Q: The target is the FKBP-type PPIase domain of the 46 kDa FK506-binding nuclear protein from Spodoptera frugiperda: GKVVMVYYEGRLKQNNKMFDNCVKGPGFKFRLGSKEVISGWDVGIAGMKVGGKRKIVCPPAMAYGAKGSPPVIPPNSTLVFEVDLKNVK

The starting antibody Fv, numbered sequentially along each chain, is: VH: QVELVQSGAEVKKPGESLKISCKGSGYFGPSSLVGWVRQAPGKGLEWMGIILLLSSWIRYSPSFQGQVTISADKSISTAYLQWSSLKASDTAMYYCARTQSIFRHNSFHYWGQGTLVTVSS VL: DIALTQPASVSGSPGQSITISCTGTSSDIGGLDDVSWYQQHPGKAPKLMIYEVSRRPSGVSNRFSGSKSGNTASLTISGLQAEDEADYYCSSYAKKQVLFVFGGGTKLTVL

A: All structures and binding outcomes here are predicted rather than measured.

Q: How does heavy-chain Gly29Ser stack up against the starting design on binding?

A: It is predicted to come out ahead, and becomes the running best. In CDR-H1, glycine only grazes target Asp20 and Asn21, whereas serine offers a hydroxyl that hydrogen-bonds to Asp20. Heavy-chain Ser31 switches its own bond from Asp20 to the target's Phe19 backbone, so the loop may be better anchored.

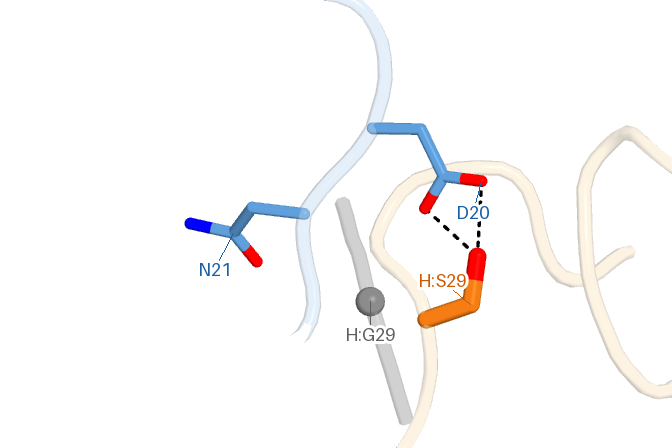
Heavy-chain Gly29Ser beside target Asp20 and Asn21, with the old residue gray, the new one orange and the target blue. Dashes in these pictures mark polar contacts in a single prediction; a bond that most other predictions lack is treated as absent in the text.

Q: Does heavy-chain Leu52Ile leave binding intact?

A: No, it impairs predicted binding. This CDR-H2 residue trades target Val72 for Pro71, while heavy-chain Ser31 and Leu54 lose contacts with target Phe19. Both side chains are hydrophobic, so isoleucine's branching nearer the backbone probably fits less well.

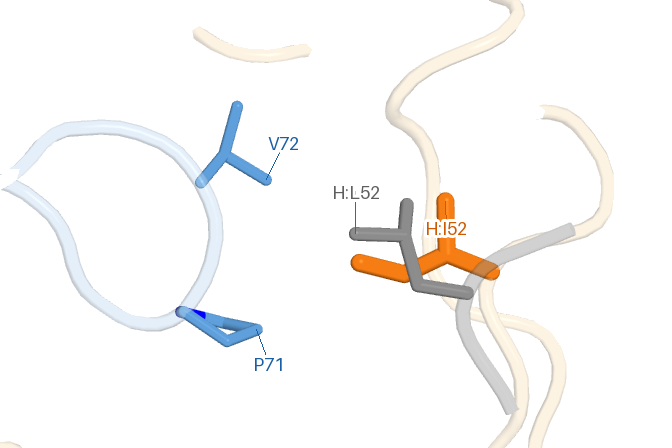
Heavy-chain Leu52Ile beside target Pro71 and Val72.

Q: Is it true, as my colleague thinks, that heavy-chain Ile102Asn binds more poorly than the running best?

A: Yes, according to the prediction. In CDR-H3, isoleucine nestles among target Phe19, Asp20, Tyr64, Val72 and Ile73. Asparagine instead hydrogen-bonds to target Tyr8 and Asp20 and touches Phe28, which apparently cannot repay the lost hydrophobic packing.

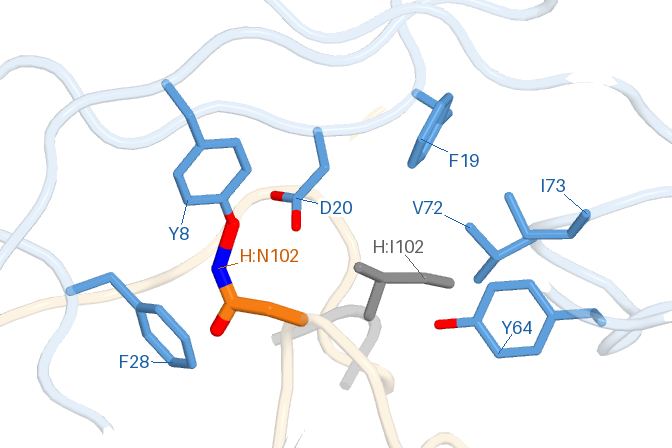
Heavy-chain Ile102Asn among target Tyr8, Phe19, Asp20, Phe28 and Tyr64.

Q: What does light-chain Arg55Asp do to affinity?

A: It reduces predicted affinity. The CDR-L2 arginine hydrogen-bonds to the backbone of target Ser34 and Lys35 and lies against Glu36. Aspartate makes no lasting contact, plausibly because it is short, negative and unable to donate those bonds.

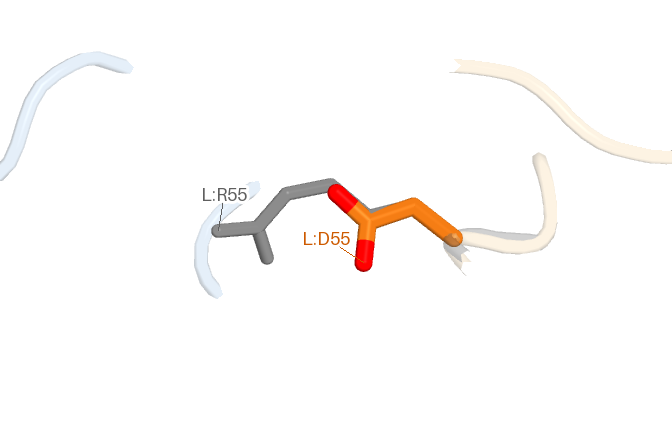
Light-chain Arg55Asp, with the old binder laid onto the new pose and no target residue near enough to draw.

Q: Would heavy-chain Ile102Arg together with Phe103Leu disrupt binding?

A: Yes, predicted binding is severely disrupted. Heavy-chain Phe103 ordinarily fills a pocket of target Tyr8, Phe28, Val37, Ile38, Trp41 and Phe81, beside the patch that heavy-chain Ile102 covers. Neither new residue can be placed reliably. Burying a charge and removing an aromatic ring could both hurt, but their effects cannot be separated here.

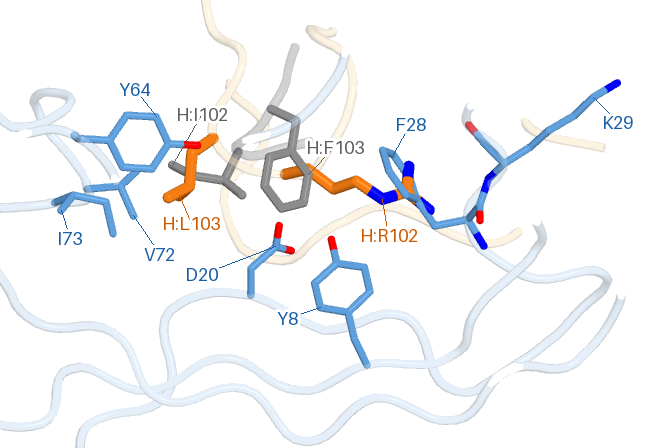
Heavy-chain Ile102Arg and Phe103Leu laid onto the earlier pose, near target Tyr8, Asp20, Phe28 and Tyr64.

Q: How does light-chain Arg55Glu compare with the running best?

A: It falls behind in predicted binding. Although longer than aspartate, glutamate also fails to replace arginine's bonds to target Ser34 and Lys35. An acid seems ill suited to backbone carbonyls with target Glu36 alongside.

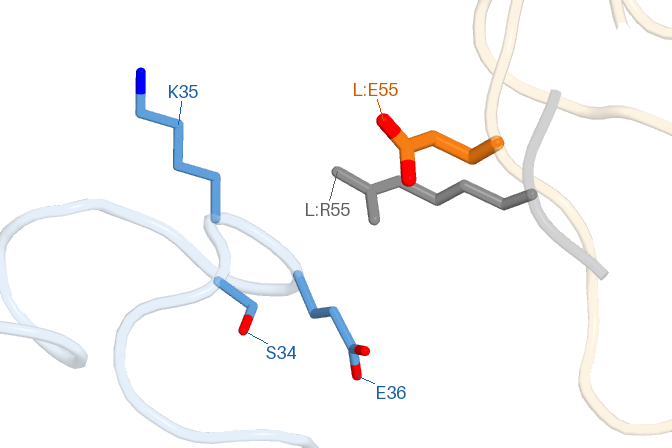
Light-chain Arg55Glu near target Ser34, Lys35 and Glu36.

Q: Does binding hold up with heavy-chain Leu33Phe?

A: Yes, it is predicted to improve, making this the running best. Both CDR-H1 side chains rest on target Pro71, but an aromatic face may suit the proline ring better. Elsewhere, heavy-chain Arg104 gains a hydrogen bond to the target's Lys29 backbone, and heavy-chain His105 loses one to target Ser69.

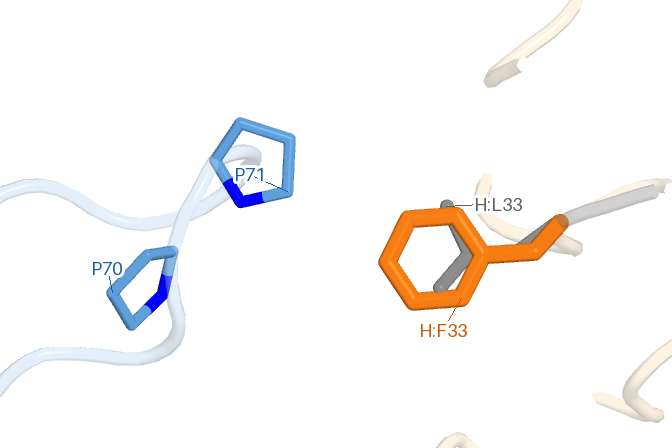
Heavy-chain Leu33Phe beside target Pro70 and Pro71.

Q: My colleague expects light-chain Val98Trp to bind less well than the running best. Is that so?

A: Yes, predicted binding is far weaker. Both CDR-L3 residues touch target Pro70, but with tryptophan, light-chain Lys95 loses its hold on target Gly68 and Ser69, and heavy-chain Pro30 leaves target Met18. The bulky ring may unsettle the surrounding fit.

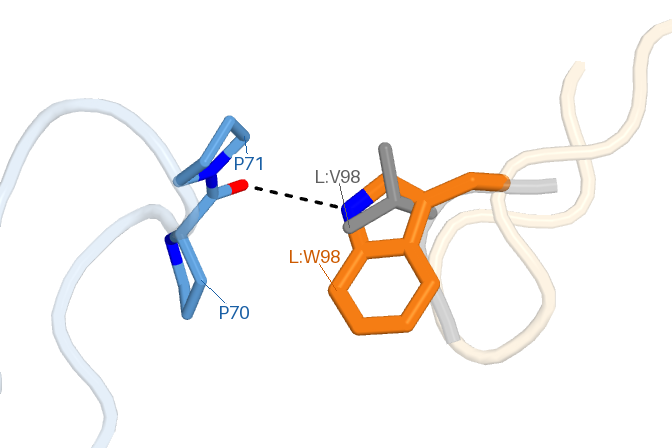
Light-chain Val98Trp beside target Pro70 and Pro71.

Q: What effect does heavy-chain Ser101Leu have on affinity?

A: It sharply lowers computed affinity. The small CDR-H3 serine sits against target Phe28. Leucine instead takes up target Phe19, Tyr64, Val72 and Ile73, and the pose shifts. Heavy-chain Ile102, that patch's usual occupant, loses target Asp20 and meets Phe28, suggesting that the loop is pushed out of register.

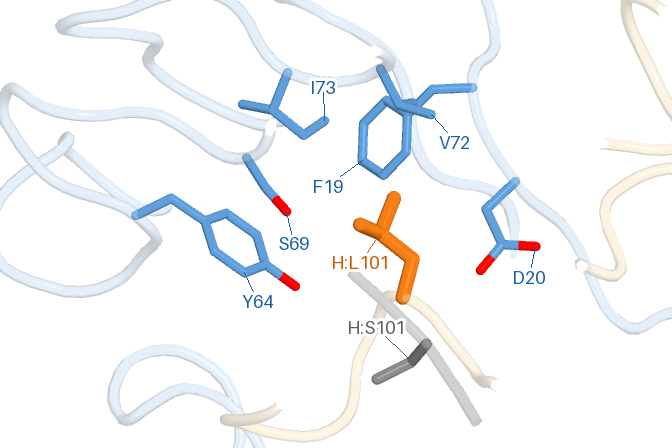
Heavy-chain Ser101Leu near target Phe19, Tyr64, Val72 and Ile73, with the old binder laid onto the new pose.

Q: Would heavy-chain His105Met plus light-chain Asp34Tyr disrupt binding?

A: No, the pair enhances predicted binding, and both join the running best. In CDR-H3, histidine only brushes target Ser69, Pro70 and Val72, while the flexible, nonpolar methionine settles against Val72. Light-chain position 34, in CDR-L1, has no stable target contact before or after, and heavy-chain Arg104 loses its bond to target Lys29. The new packing may help, but neither substitution can be credited alone.

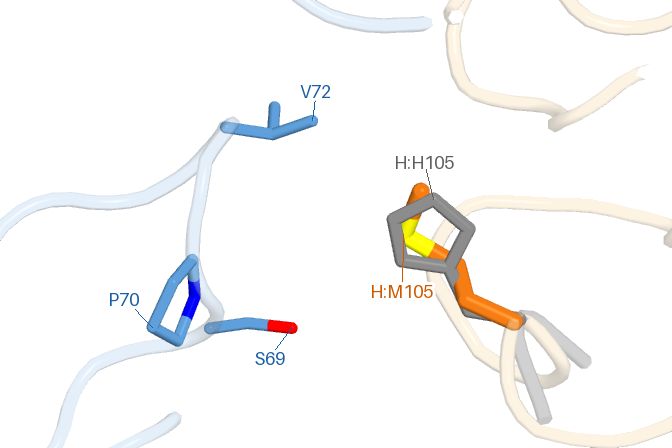
Heavy-chain His105Met beside target Ser69, Pro70 and Val72.

Q: How does heavy-chain Ser101Leu stack up when made in this new running best?

A: It is predicted to lie far behind. Leucine again leaves target Phe28 for the Phe19 and Tyr64 patch, the pose moves, and heavy-chain Ile102 loses contacts with target Phe19 and Asp20. The two neighbors appear to compete for one site.

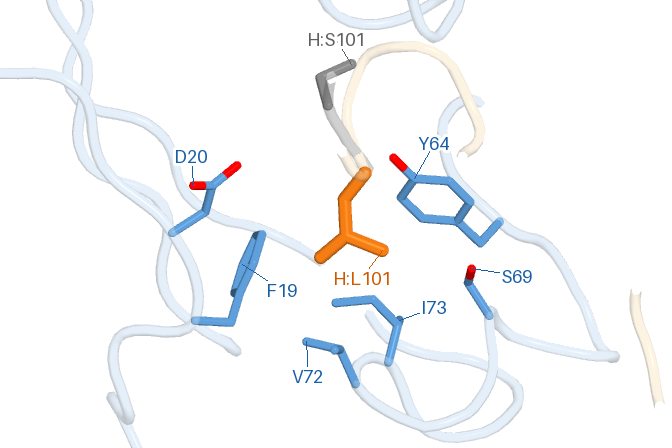
Heavy-chain Ser101Leu near target Phe19, Asp20 and Tyr64, with the old binder overlaid on the new pose.

Q: Does heavy-chain Ser101Met leave binding intact?

A: No, it greatly impairs modelled binding. Methionine keeps target Phe28 and adds Tyr8 and Cys22, but heavy-chain Pro30, Leu54 and Ile102 lose their packing against target Asp20, Phe19 and Tyr64, respectively. As with leucine, a larger side chain seems to gain contacts at other residues' expense.

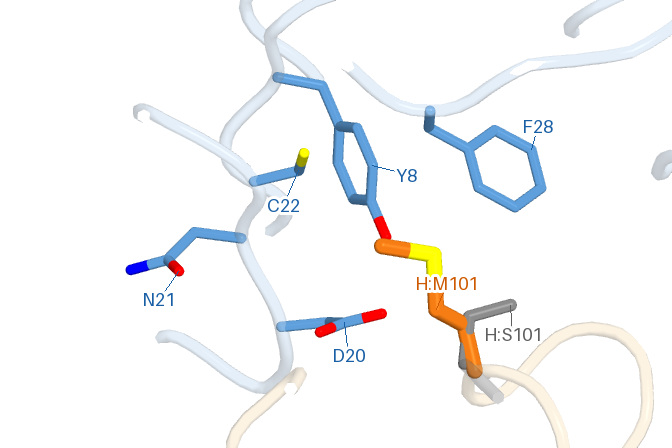
Heavy-chain Ser101Met among target Tyr8, Cys22 and Phe28.

Q: Is my colleague justified in thinking that heavy-chain Tyr27Phe weakens binding?

A: No, predicted binding is comparable, and the running best keeps tyrosine. Removing the hydroxyl costs this CDR-H1 residue its hydrogen bonds to target Asn21, but the ring still lies against Asn21 and Cys22 and now reaches Lys24. Ring packing may be enough here.

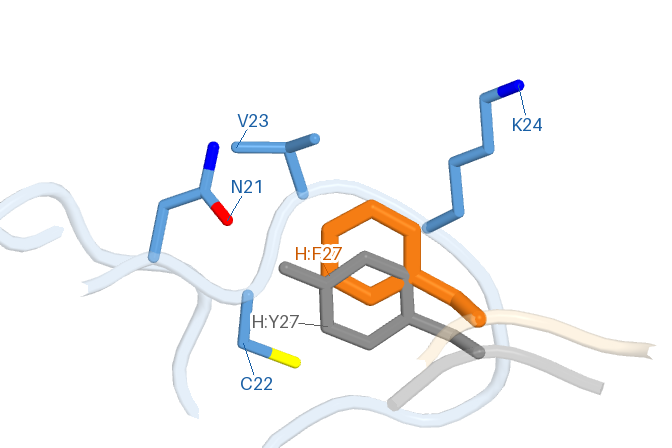
Heavy-chain Tyr27Phe beside target Asn21, Cys22, Val23 and Lys24.

Q: What do heavy-chain Ile102Phe and light-chain Arg55Ser together do to affinity?

A: They reduce expected affinity. Phenylalanine reaches target Tyr8, Trp41 and Phe81 but gives up Val72 and Ile73. Serine loses arginine's bonds to target Ser34 and Lys35, and the salt bridge from heavy-chain Arg104 to target Glu36 also goes. Either substitution, or both, could be responsible.

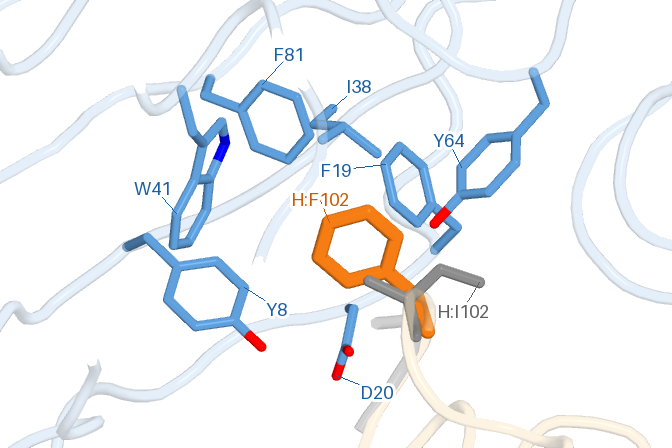
Heavy-chain Ile102Phe among target Tyr8, Phe19, Trp41, Tyr64 and Phe81.

Q: Would light-chain Arg55Lys disrupt binding?

A: No, predicted binding looks undisturbed, though arginine stays. Lysine drops the bond to target Ser34 but keeps the one to the Lys35 backbone. Set beside the acidic substitutions, this suggests that a long, positive hydrogen-bond donor is what matters.

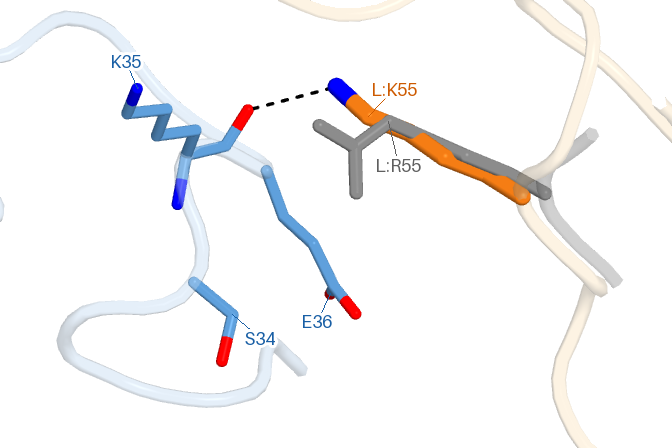
Light-chain Arg55Lys beside target Ser34, Lys35 and Glu36.

Q: Where does light-chain Lys95Gln stand against the running best?

A: It is roughly level in predicted binding and is not carried forward. Glutamine preserves this CDR-L3 position's hydrogen bond to the target's Gly68 backbone while losing the packing against Ser69 and Pro70. Neither that packing nor the charge appears essential.

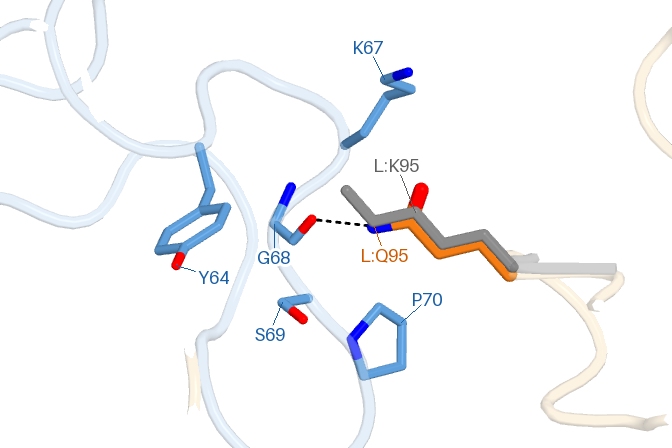
Light-chain Lys95Gln near target Gly68, Ser69 and Pro70.

Q: Which design is best overall?

A: The one carrying heavy-chain Gly29Ser, Leu33Phe and His105Met with light-chain Asp34Tyr. It has a confidently modelled interface and is predicted to bind far better than the start.

Its sequence is: VH: QVELVQSGAEVKKPGESLKISCKGSGYFSPSSFVGWVRQAPGKGLEWMGIILLLSSWIRYSPSFQGQVTISADKSISTAYLQWSSLKASDTAMYYCARTQSIFRMNSFHYWGQGTLVTVSS VL: DIALTQPASVSGSPGQSITISCTGTSSDIGGLDYVSWYQQHPGKAPKLMIYEVSRRPSGVSNRFSGSKSGNTASLTISGLQAEDEADYYCSSYAKKQVLFVFGGGTKLTVL

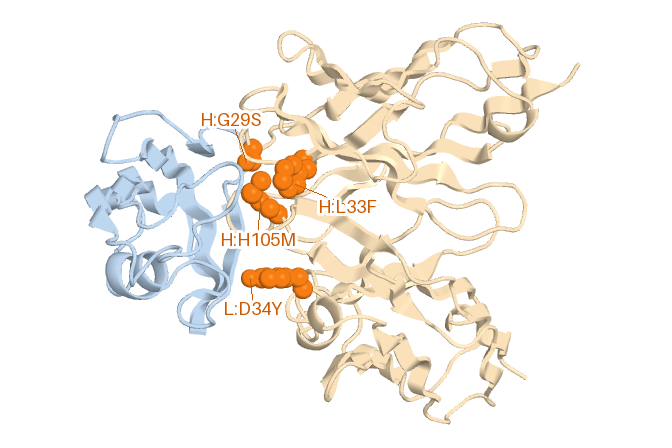
The whole final complex, with the target pale blue, the binder pale orange and side chains that differ from the start as orange spheres.

Q: What does this target want from a binder?

A: The predictions favor a hydrophobic CDR-H3 tip, with heavy-chain Ile102 against target Phe19, Tyr64, Val72 and Ile73, and heavy-chain Phe103 in the pocket around target Trp41. Elsewhere on the heavy chain, they favor a small residue at 101, serine at 29 for target Asp20, an aromatic ring at 33 for target Pro71 and leucine at 52 for target Val72. Either tyrosine or phenylalanine serves at 27. Heavy-chain Met105 is supported only together with light-chain Tyr34.

On the light chain, they favor arginine or lysine at 55 for the target backbone around Lys35 and a compact residue at 98 against target Pro70, while accepting lysine or glutamine at 95.

They disfavor polar replacements at heavy-chain 102, acids at light-chain 55, and extra bulk at heavy-chain 101 or light-chain 98, where a larger side chain can touch the target yet cost contacts elsewhere.